Substitutions in a minibinder directed at a 2'-5' RNA ligase family protein

The target was a 2'-5' RNA ligase family protein from an unclassified Stappia.

Target sequence: MPLAVTLRIDDPDAASVTAIWETLLGQGLEATRRNFAYAPHLTLAILPDAPEEEEAIAATLAGFAARCTPVDVTLTGPGLFPGPPAVVYLAPVPRRDLLDLHRNLDTALAARHPGLARAGHYRPDAFVPHVTLCEAAEDPAVAVSALPAGDAWPLRLRASRLELVRFHPAQVIASFAMG

Starting sequence of the 64-residue minibinder: LSEEVLEDAEQYLRNLVKRTGGKENIKLSNQIAIAAIKALAEIGDVDYGELVKALYERIRDELS

Folding the sequences together gives this model.
């Protein structure tokens, strides 16, 4: 079961994303249902299941989060990773503060946990920031058509917590305020 | 035109194309890229057309 380091979207802003999840469920995208086991988030890193290293990873994240500041996650519209599996997502503006957060985290993980392979899509030379709507989208076009009209965008969200989460099912191992 | 804005935009575009890669996704990928670059231009207080022109020249030259 892989570990994720997530940037958690703050309440009440998170309601904008969960409302979209509810719309997608209502239109029959059942894979969206698993999202409700956790919360709207932007994954910054994926690590292998490492039970013996979890405490050390959490300690690294605690120190890292204390040196961060909260970030804006401004969502501009839908995206699709074609897969397989296809992933429908919401695309944040790639602001420097978000990109720096990701690069600095990757550096800290590489320095403190060199034996833990970080998933390739979350390395700086491959990272595309995203907020997932549906991970195994059988019908991505339905998901895109269900989204709010153009004048509802951008969705301006705030994120002020980093979390260590085991998926699936989602289990928050540790949660840290940024700053 | 800020070098930092160009670097952010370039890295994002390269990663997006690599991750979405698909001819079948070109329309949606272009819409996302356009929205992202417009937003970066607005944040950086630079002209969108100039940013796009600089990105095209930078990516073309560096890939050759």
């Amino acid at each position: 079961m892989p570990l994720a380091v997530t940037l958690r979207i703050d309440d009440p802003d998170a309601a904008s994303v969960t409302a979209i999840w509810e719309t997608l469920l209502g239109q029959g995208l059942e894979a969206t249902r698993r999202n409700f086991a956790y919360a709207p988030h932007l994954t910054l890193a994926i690590l292998p299941d490492a039970p013996e290293e979890e405490e050390a990873i959490a300690a690294t994240l605690a120190g890292f989060a204390a040196r961060c500041t909260p970030v804006d996650v401004t969502l501009t519209g839908p995206g699709l990773f074609p897969g397989p599996p296809a992933v429908v997502y919401l695309a944040p503006v790639p602001r420097r503060d978000l990109l720096d957060l990701h690069r600095n985290l990757d550096t800290a993980l590489a320095a403190r946990h060199p034996g833990l392979a970080r998933a390739g899509h979350y390395r700086p030379d491959a990272f595309v920031p995203h907020v997932t709507l549906c991970e195994a989208a059988e019908d991505p076009a339905v998901a895109v058509s269900a989204l709010p009209a153009g004048d509802a965008w951008p969705l301006r969200l705030r994120a002020s917590r980093l979390e260590l989460v085991r998926f699936h099912p989602a289990q928050v191992i540790a949660s840290f305020a940024m700053g | 035109l800020s070098e930092e804005v160009l670097e952010d935009a370039e890295q994002y575009l390269r990663n997006l194309v690599k991750r979405t890669g698909g001819k079948e996704n070109i329309k949606l990928s272009n819409q996302i890229a356009i929205a992202a670059i417009k937003a970066l231009a607005e944040i950086g207080d630079v002209d969108y057309g100039e940013l796009v022109k600089a990105l095209y020249e930078r990516i073309r030259d560096e890939l050759s």

All structures and binding changes described here were computed predictions, not measurements.

The first mutant carried Ala36Leu in helix 2 of the binder, where the alanine rested against target Pro94. Introduced into the starting design, the substitution was predicted to impair binding, so the starting design remained the template. The mutant could not be placed reliably on the target, which left no contacts to explain the loss.

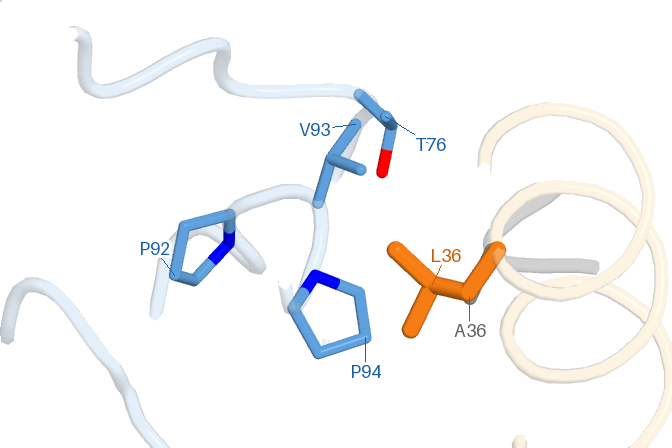
Ala36Leu near target Thr76, Pro92, Val93 and Pro94, with the old side chain in gray, the new one in orange and target residues in blue. The close-ups each come from a single predicted structure, whose polar contacts are dashed; the text goes by what most predictions agree on, which may be fewer bonds.

Ala36Gln replaced the same alanine beside target Pro94. The result was a stronger predicted binder, which became the template. The glutamine hydrogen-bonded to target Thr76 and the backbone of Pro92 while lying against Ala91 and Pro94, although binder Arg19 lost contact with target Val128. Its amide probably satisfied polar groups that neither alanine nor leucine could.

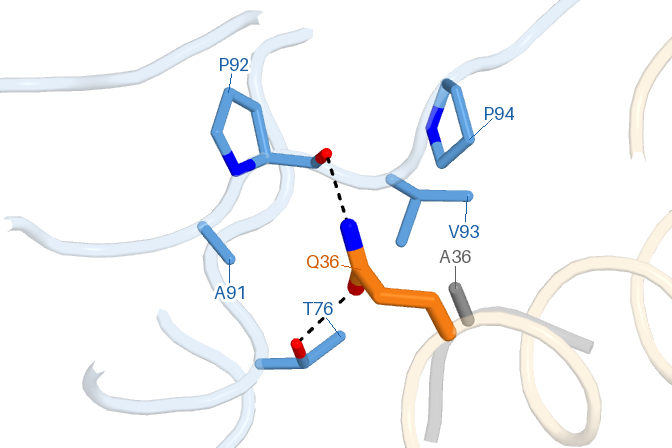
Ala36Gln with target Thr76, Ala91, Pro92, Val93 and Pro94.

In helix 1, Asp8Gln removed a carboxylate from a residue that touched target Arg96 and Leu99 and formed a salt bridge with the arginine. The modelled consequence for complex formation was negligible, and Asp8 was kept. The glutamine retained both neighbours without the salt bridge, suggesting that this charge pair contributed little.

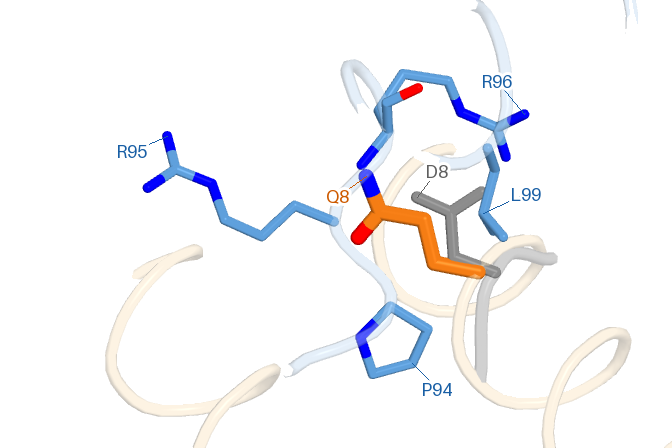
Asp8Gln with target Pro94, Arg95, Arg96 and Leu99.

Ala35Gly removed a methyl group from a helix 2 residue that only grazed target Thr76. This mutant underperformed the template in predicted binding and was set aside. The glycine made no consistent target contact, and binder Ile32 lost its packing against target Gly77, perhaps through a small adjustment of the helix in this background.

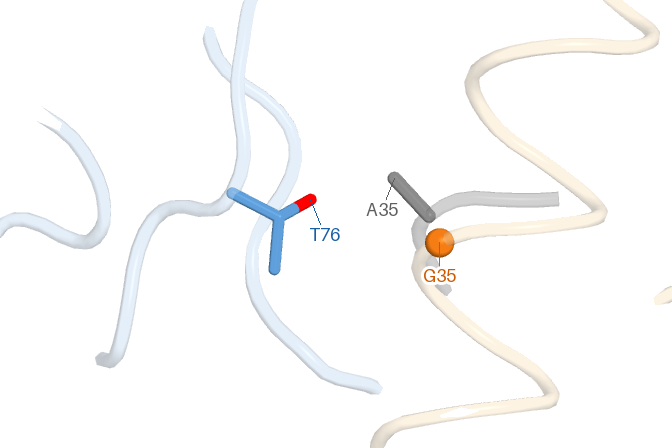
Ala35Gly beside target Thr76.

The next mutant combined Ala39Val and Ile43Asp in helix 2, where Ala39 had touched target Val93, and Ile43 both Val93 and Arg95. With the pair, the binder was predicted to grip the target far better, and both were carried forward. Val39 packed against target Thr76, Val93 and Pro154, while Asp43 formed salt bridges with target Arg95 and Arg156. The valine plausibly filled a shallow, largely nonpolar patch and the aspartate complemented a basic one, but this mutant could not separate their contributions. Elsewhere, binder Asp8 gave up packing on target Arg96 and paired with Arg103, close to the like-charged Asp100, and binder Tyr12 reached target Val128. Binder Lys18 and Thr20 lost their contacts with target Asp125 and Pro82, respectively.

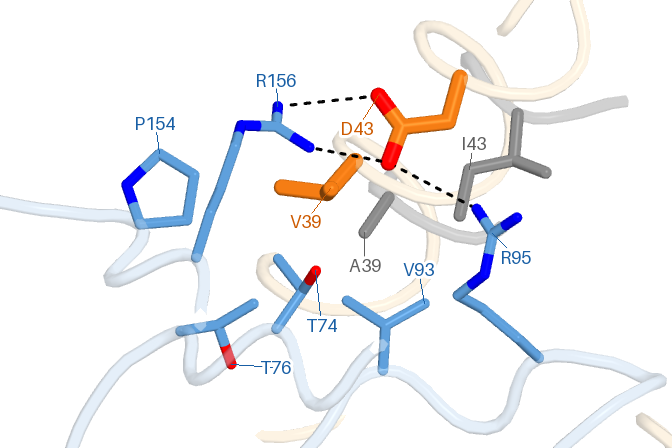
Ala39Val and Ile43Asp with target Thr76, Val93, Arg95, Pro154 and Arg156.

Ala35Gly was then made in the new template, where the alanine still only brushed target Thr76. Here it strengthened predicted binding and was retained. The glycine remained at the margin of that threonine, but binder Asp45 gained a salt bridge with target Arg95. Local contacts did not explain the reversal; the flexibility of glycine may have helped or hindered depending on the rest of helix 2.

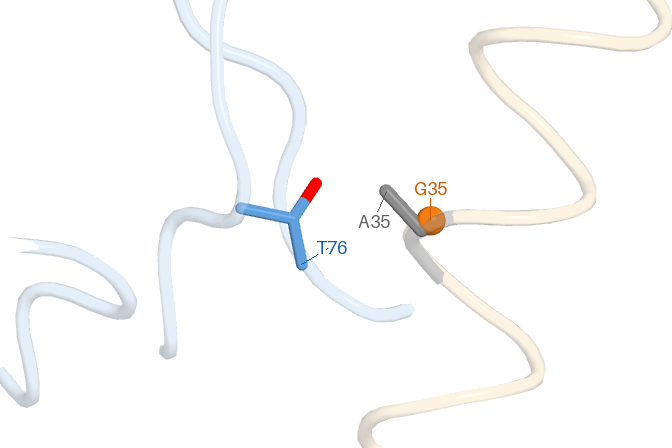
Ala35Gly and the nearby target residue Thr76.

Gln36Arg replaced the amide that hydrogen-bonded to the backbone of target Pro92 and lay against Pro94. Placed in the template, it severely impaired computed binding and was rejected. No dependable bound arrangement emerged, so the cause was uncertain, although a long, charged side chain may have been hard to accommodate against this uncharged surface.

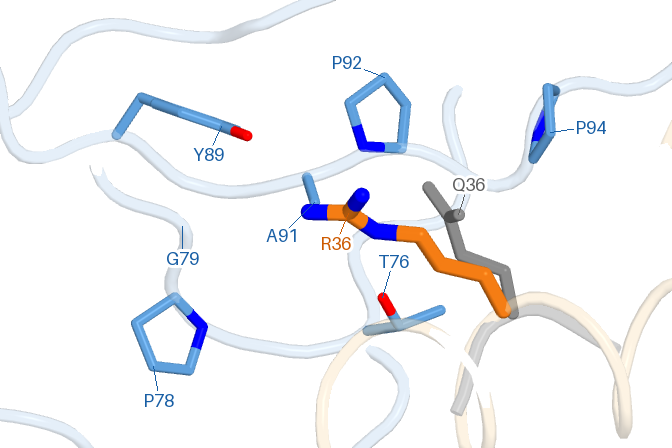
Gln36Arg with target Thr76, Pro78, Tyr89, Ala91, Pro92 and Pro94.

Asp43Asn neutralised the residue that bridged target Arg95 and Arg156. The mutant ended up a far weaker binder in the prediction, and the aspartate stayed. Asparagine made a hydrogen bond to target Arg156 but no salt bridges. Because the two side chains are nearly identical in shape, the comparison pointed to negative charge as the important property.

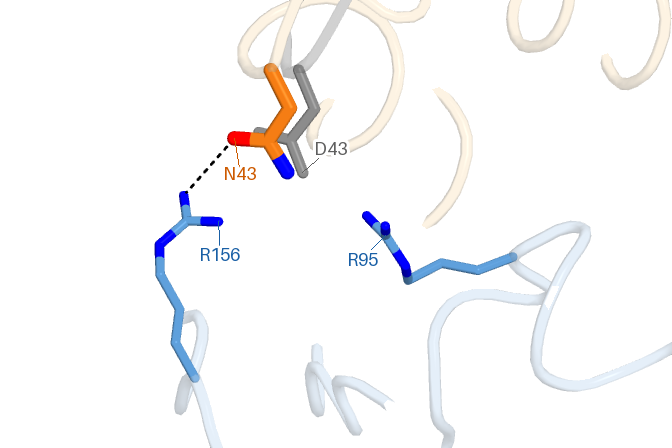
Asp43Asn with target Arg95 and Arg156.

Val39Tyr enlarged the residue seated against target Thr76, Val93 and Pro154. The predicted effect on complex formation was a loss, so valine was kept. Tyrosine touched the same residues, while binder Asp43 came to rest against target Arg95 and binder Asp45 lost its salt bridge to it. The ring thus found no new partners, and its bulk may have disturbed the neighbouring charged residues.

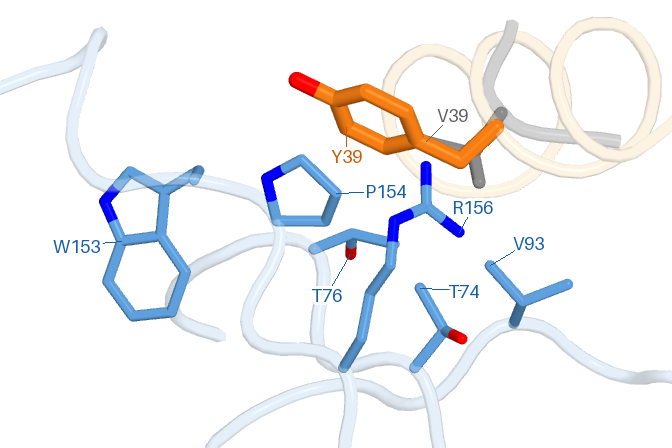
Val39Tyr with target Thr74, Thr76, Val93, Trp153, Pro154 and Arg156.

Gln36Lys exchanged the glutamine at target Pro92 and Pro94 for a flexible amine. It fell far short of the template in modelled binding and was discarded. As with leucine and arginine, its position on the target was too uncertain to yield contacts. The series suggested that a side chain larger than alanine had to be both neutral and polar to suit this site.

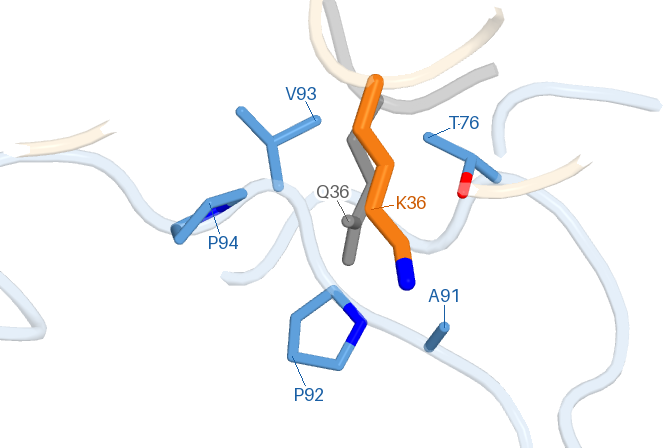
Gln36Lys with target Thr76, Ala91, Pro92, Val93 and Pro94.

In the loop after helix 2, Asp45Trp replaced a residue that formed a salt bridge with target Arg95. With tryptophan, the binder was expected to hold the target about as well as before, and the template was unchanged. The indole lay against that arginine, which also lost its salt bridge with binder Asp43. Aromatic packing may have offset the lost electrostatic attraction.

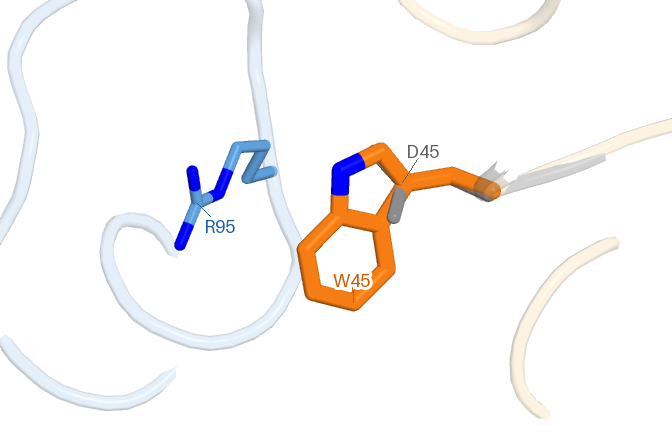
Asp45Trp beside target Arg95.

Gln11Lys altered a helix 1 residue in only marginal contact with target Pro124 and Asp125. It left predicted binding essentially unchanged and was not adopted. The lysine leaned on the proline but formed no salt bridge with the aspartate, so the added charge apparently went unused.

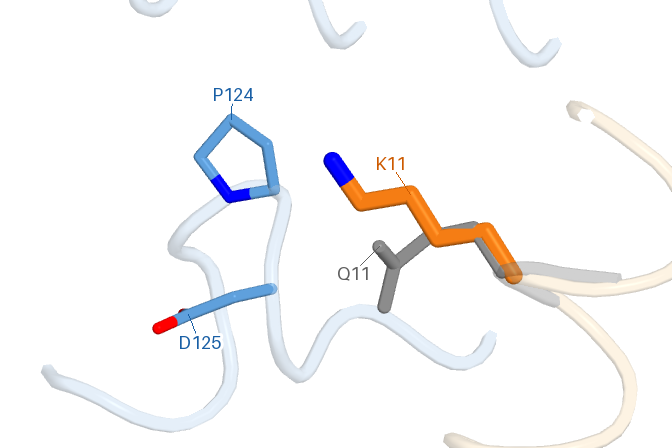
Gln11Lys with target Pro124 and Asp125.

Asp43Ile restored the starting residue in place of the aspartate paired with target Arg95 and Arg156. In this template, the reversion greatly impaired predicted binding and was rejected. Isoleucine scarcely reached target Thr76 and Val93, and the binder shifted. Its Asn25 and Leu28 met target Pro82 and Pro140, respectively, while its Glu4 and Asp8 lost their salt bridges with target Arg96 and Arg103. Since Val39 was still present, this mutant isolated the importance of Asp43, which probably helped to fix the binder's orientation.

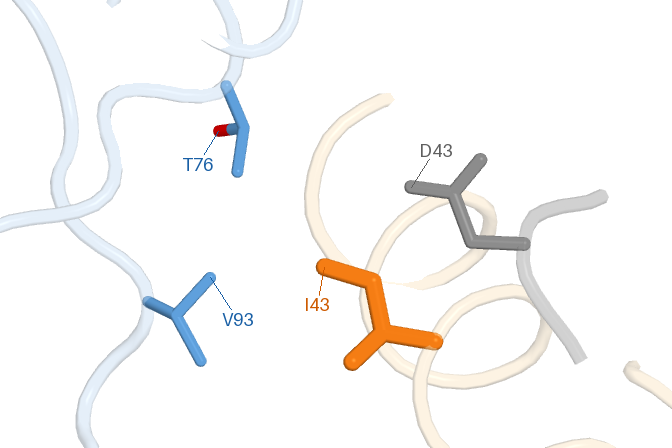
Asp43Ile with target Thr76 and Val93, the old binder superimposed on the new pose.

Glu4Tyr, near the start of helix 1, replaced a glutamate that lay along target Arg96 and formed a salt bridge with it. The mutant emerged as a stronger predicted binder and became the template. Tyrosine packed instead against target Arg103, and binder Val5, Asp8 and Gln11 gained contacts with target Arg96, Leu99 and Pro124, respectively. Closer seating of helix 1 probably outweighed the loss of the glutamate's salt bridge and of that between binder Asp45 and target Arg95.

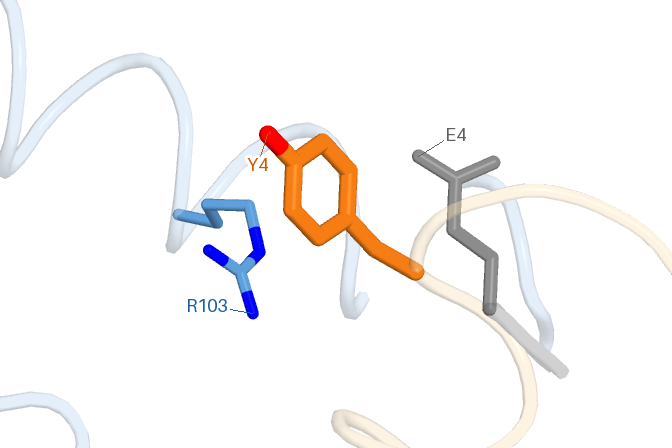
Glu4Tyr with target Arg103, the old binder superimposed on the new pose.

Asp43Gln put a longer, neutral amide in place of the carboxylate that engaged target Arg95 and Arg156. It sharply weakened computed binding, and Asp43 was retained. The glutamine merely skimmed target Val93 and Arg95. Binder Tyr4 moved from target Arg103 to Arg96, and binder Val5 and Gln11 lost their packing. New contacts from binder Lys18 to the backbone of target Asp125 and from binder Gln36 to target Thr76 apparently could not make up for the missing charge.

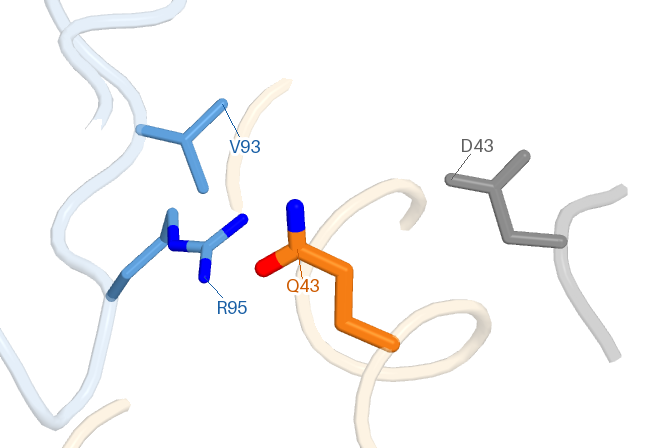
Asp43Gln with target Val93 and Arg95, the old binder superimposed on the new pose.

The best design overall carried Glu4Tyr, Ala35Gly, Ala36Gln, Ala39Val and Ile43Asp. It was predicted to bind far better than the starting design, through a confidently modelled interface.

Final sequence: LSEYVLEDAEQYLRNLVKRTGGKENIKLSNQIAIGQIKVLAEDGDVDYGELVKALYERIRDELS

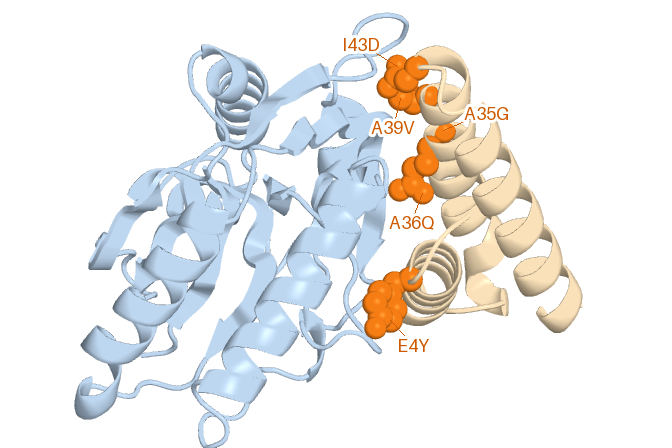
The whole final complex, with the target in pale blue, the binder in pale orange and the side chains that differ from the start as orange spheres.

Taken together, the predictions favored a binder anchored through helix 2. They called for a negative charge at position 43, facing target Arg95 and Arg156, and a neutral amide at position 36, hydrogen-bonded to the backbone of target Pro92. At position 39, a compact nonpolar side chain suited target Thr76, Val93 and Pro154, although valine was never compared with alanine in isolation. Glycine at position 35 was favored only once Val39 and Asp43 were present.

On helix 1, the predictions favored tyrosine at position 4, against target Arg103. Binder Tyr12, Asn15 and Arg19 contacted the target segment from His121 to Pro129 but were not varied, and the substitutions tried at positions 8, 11 and 45 made little difference. The choices to avoid, on this computed evidence, were an uncharged residue at position 43, leucine or a positive charge at position 36, and a ring as bulky as tyrosine at position 39.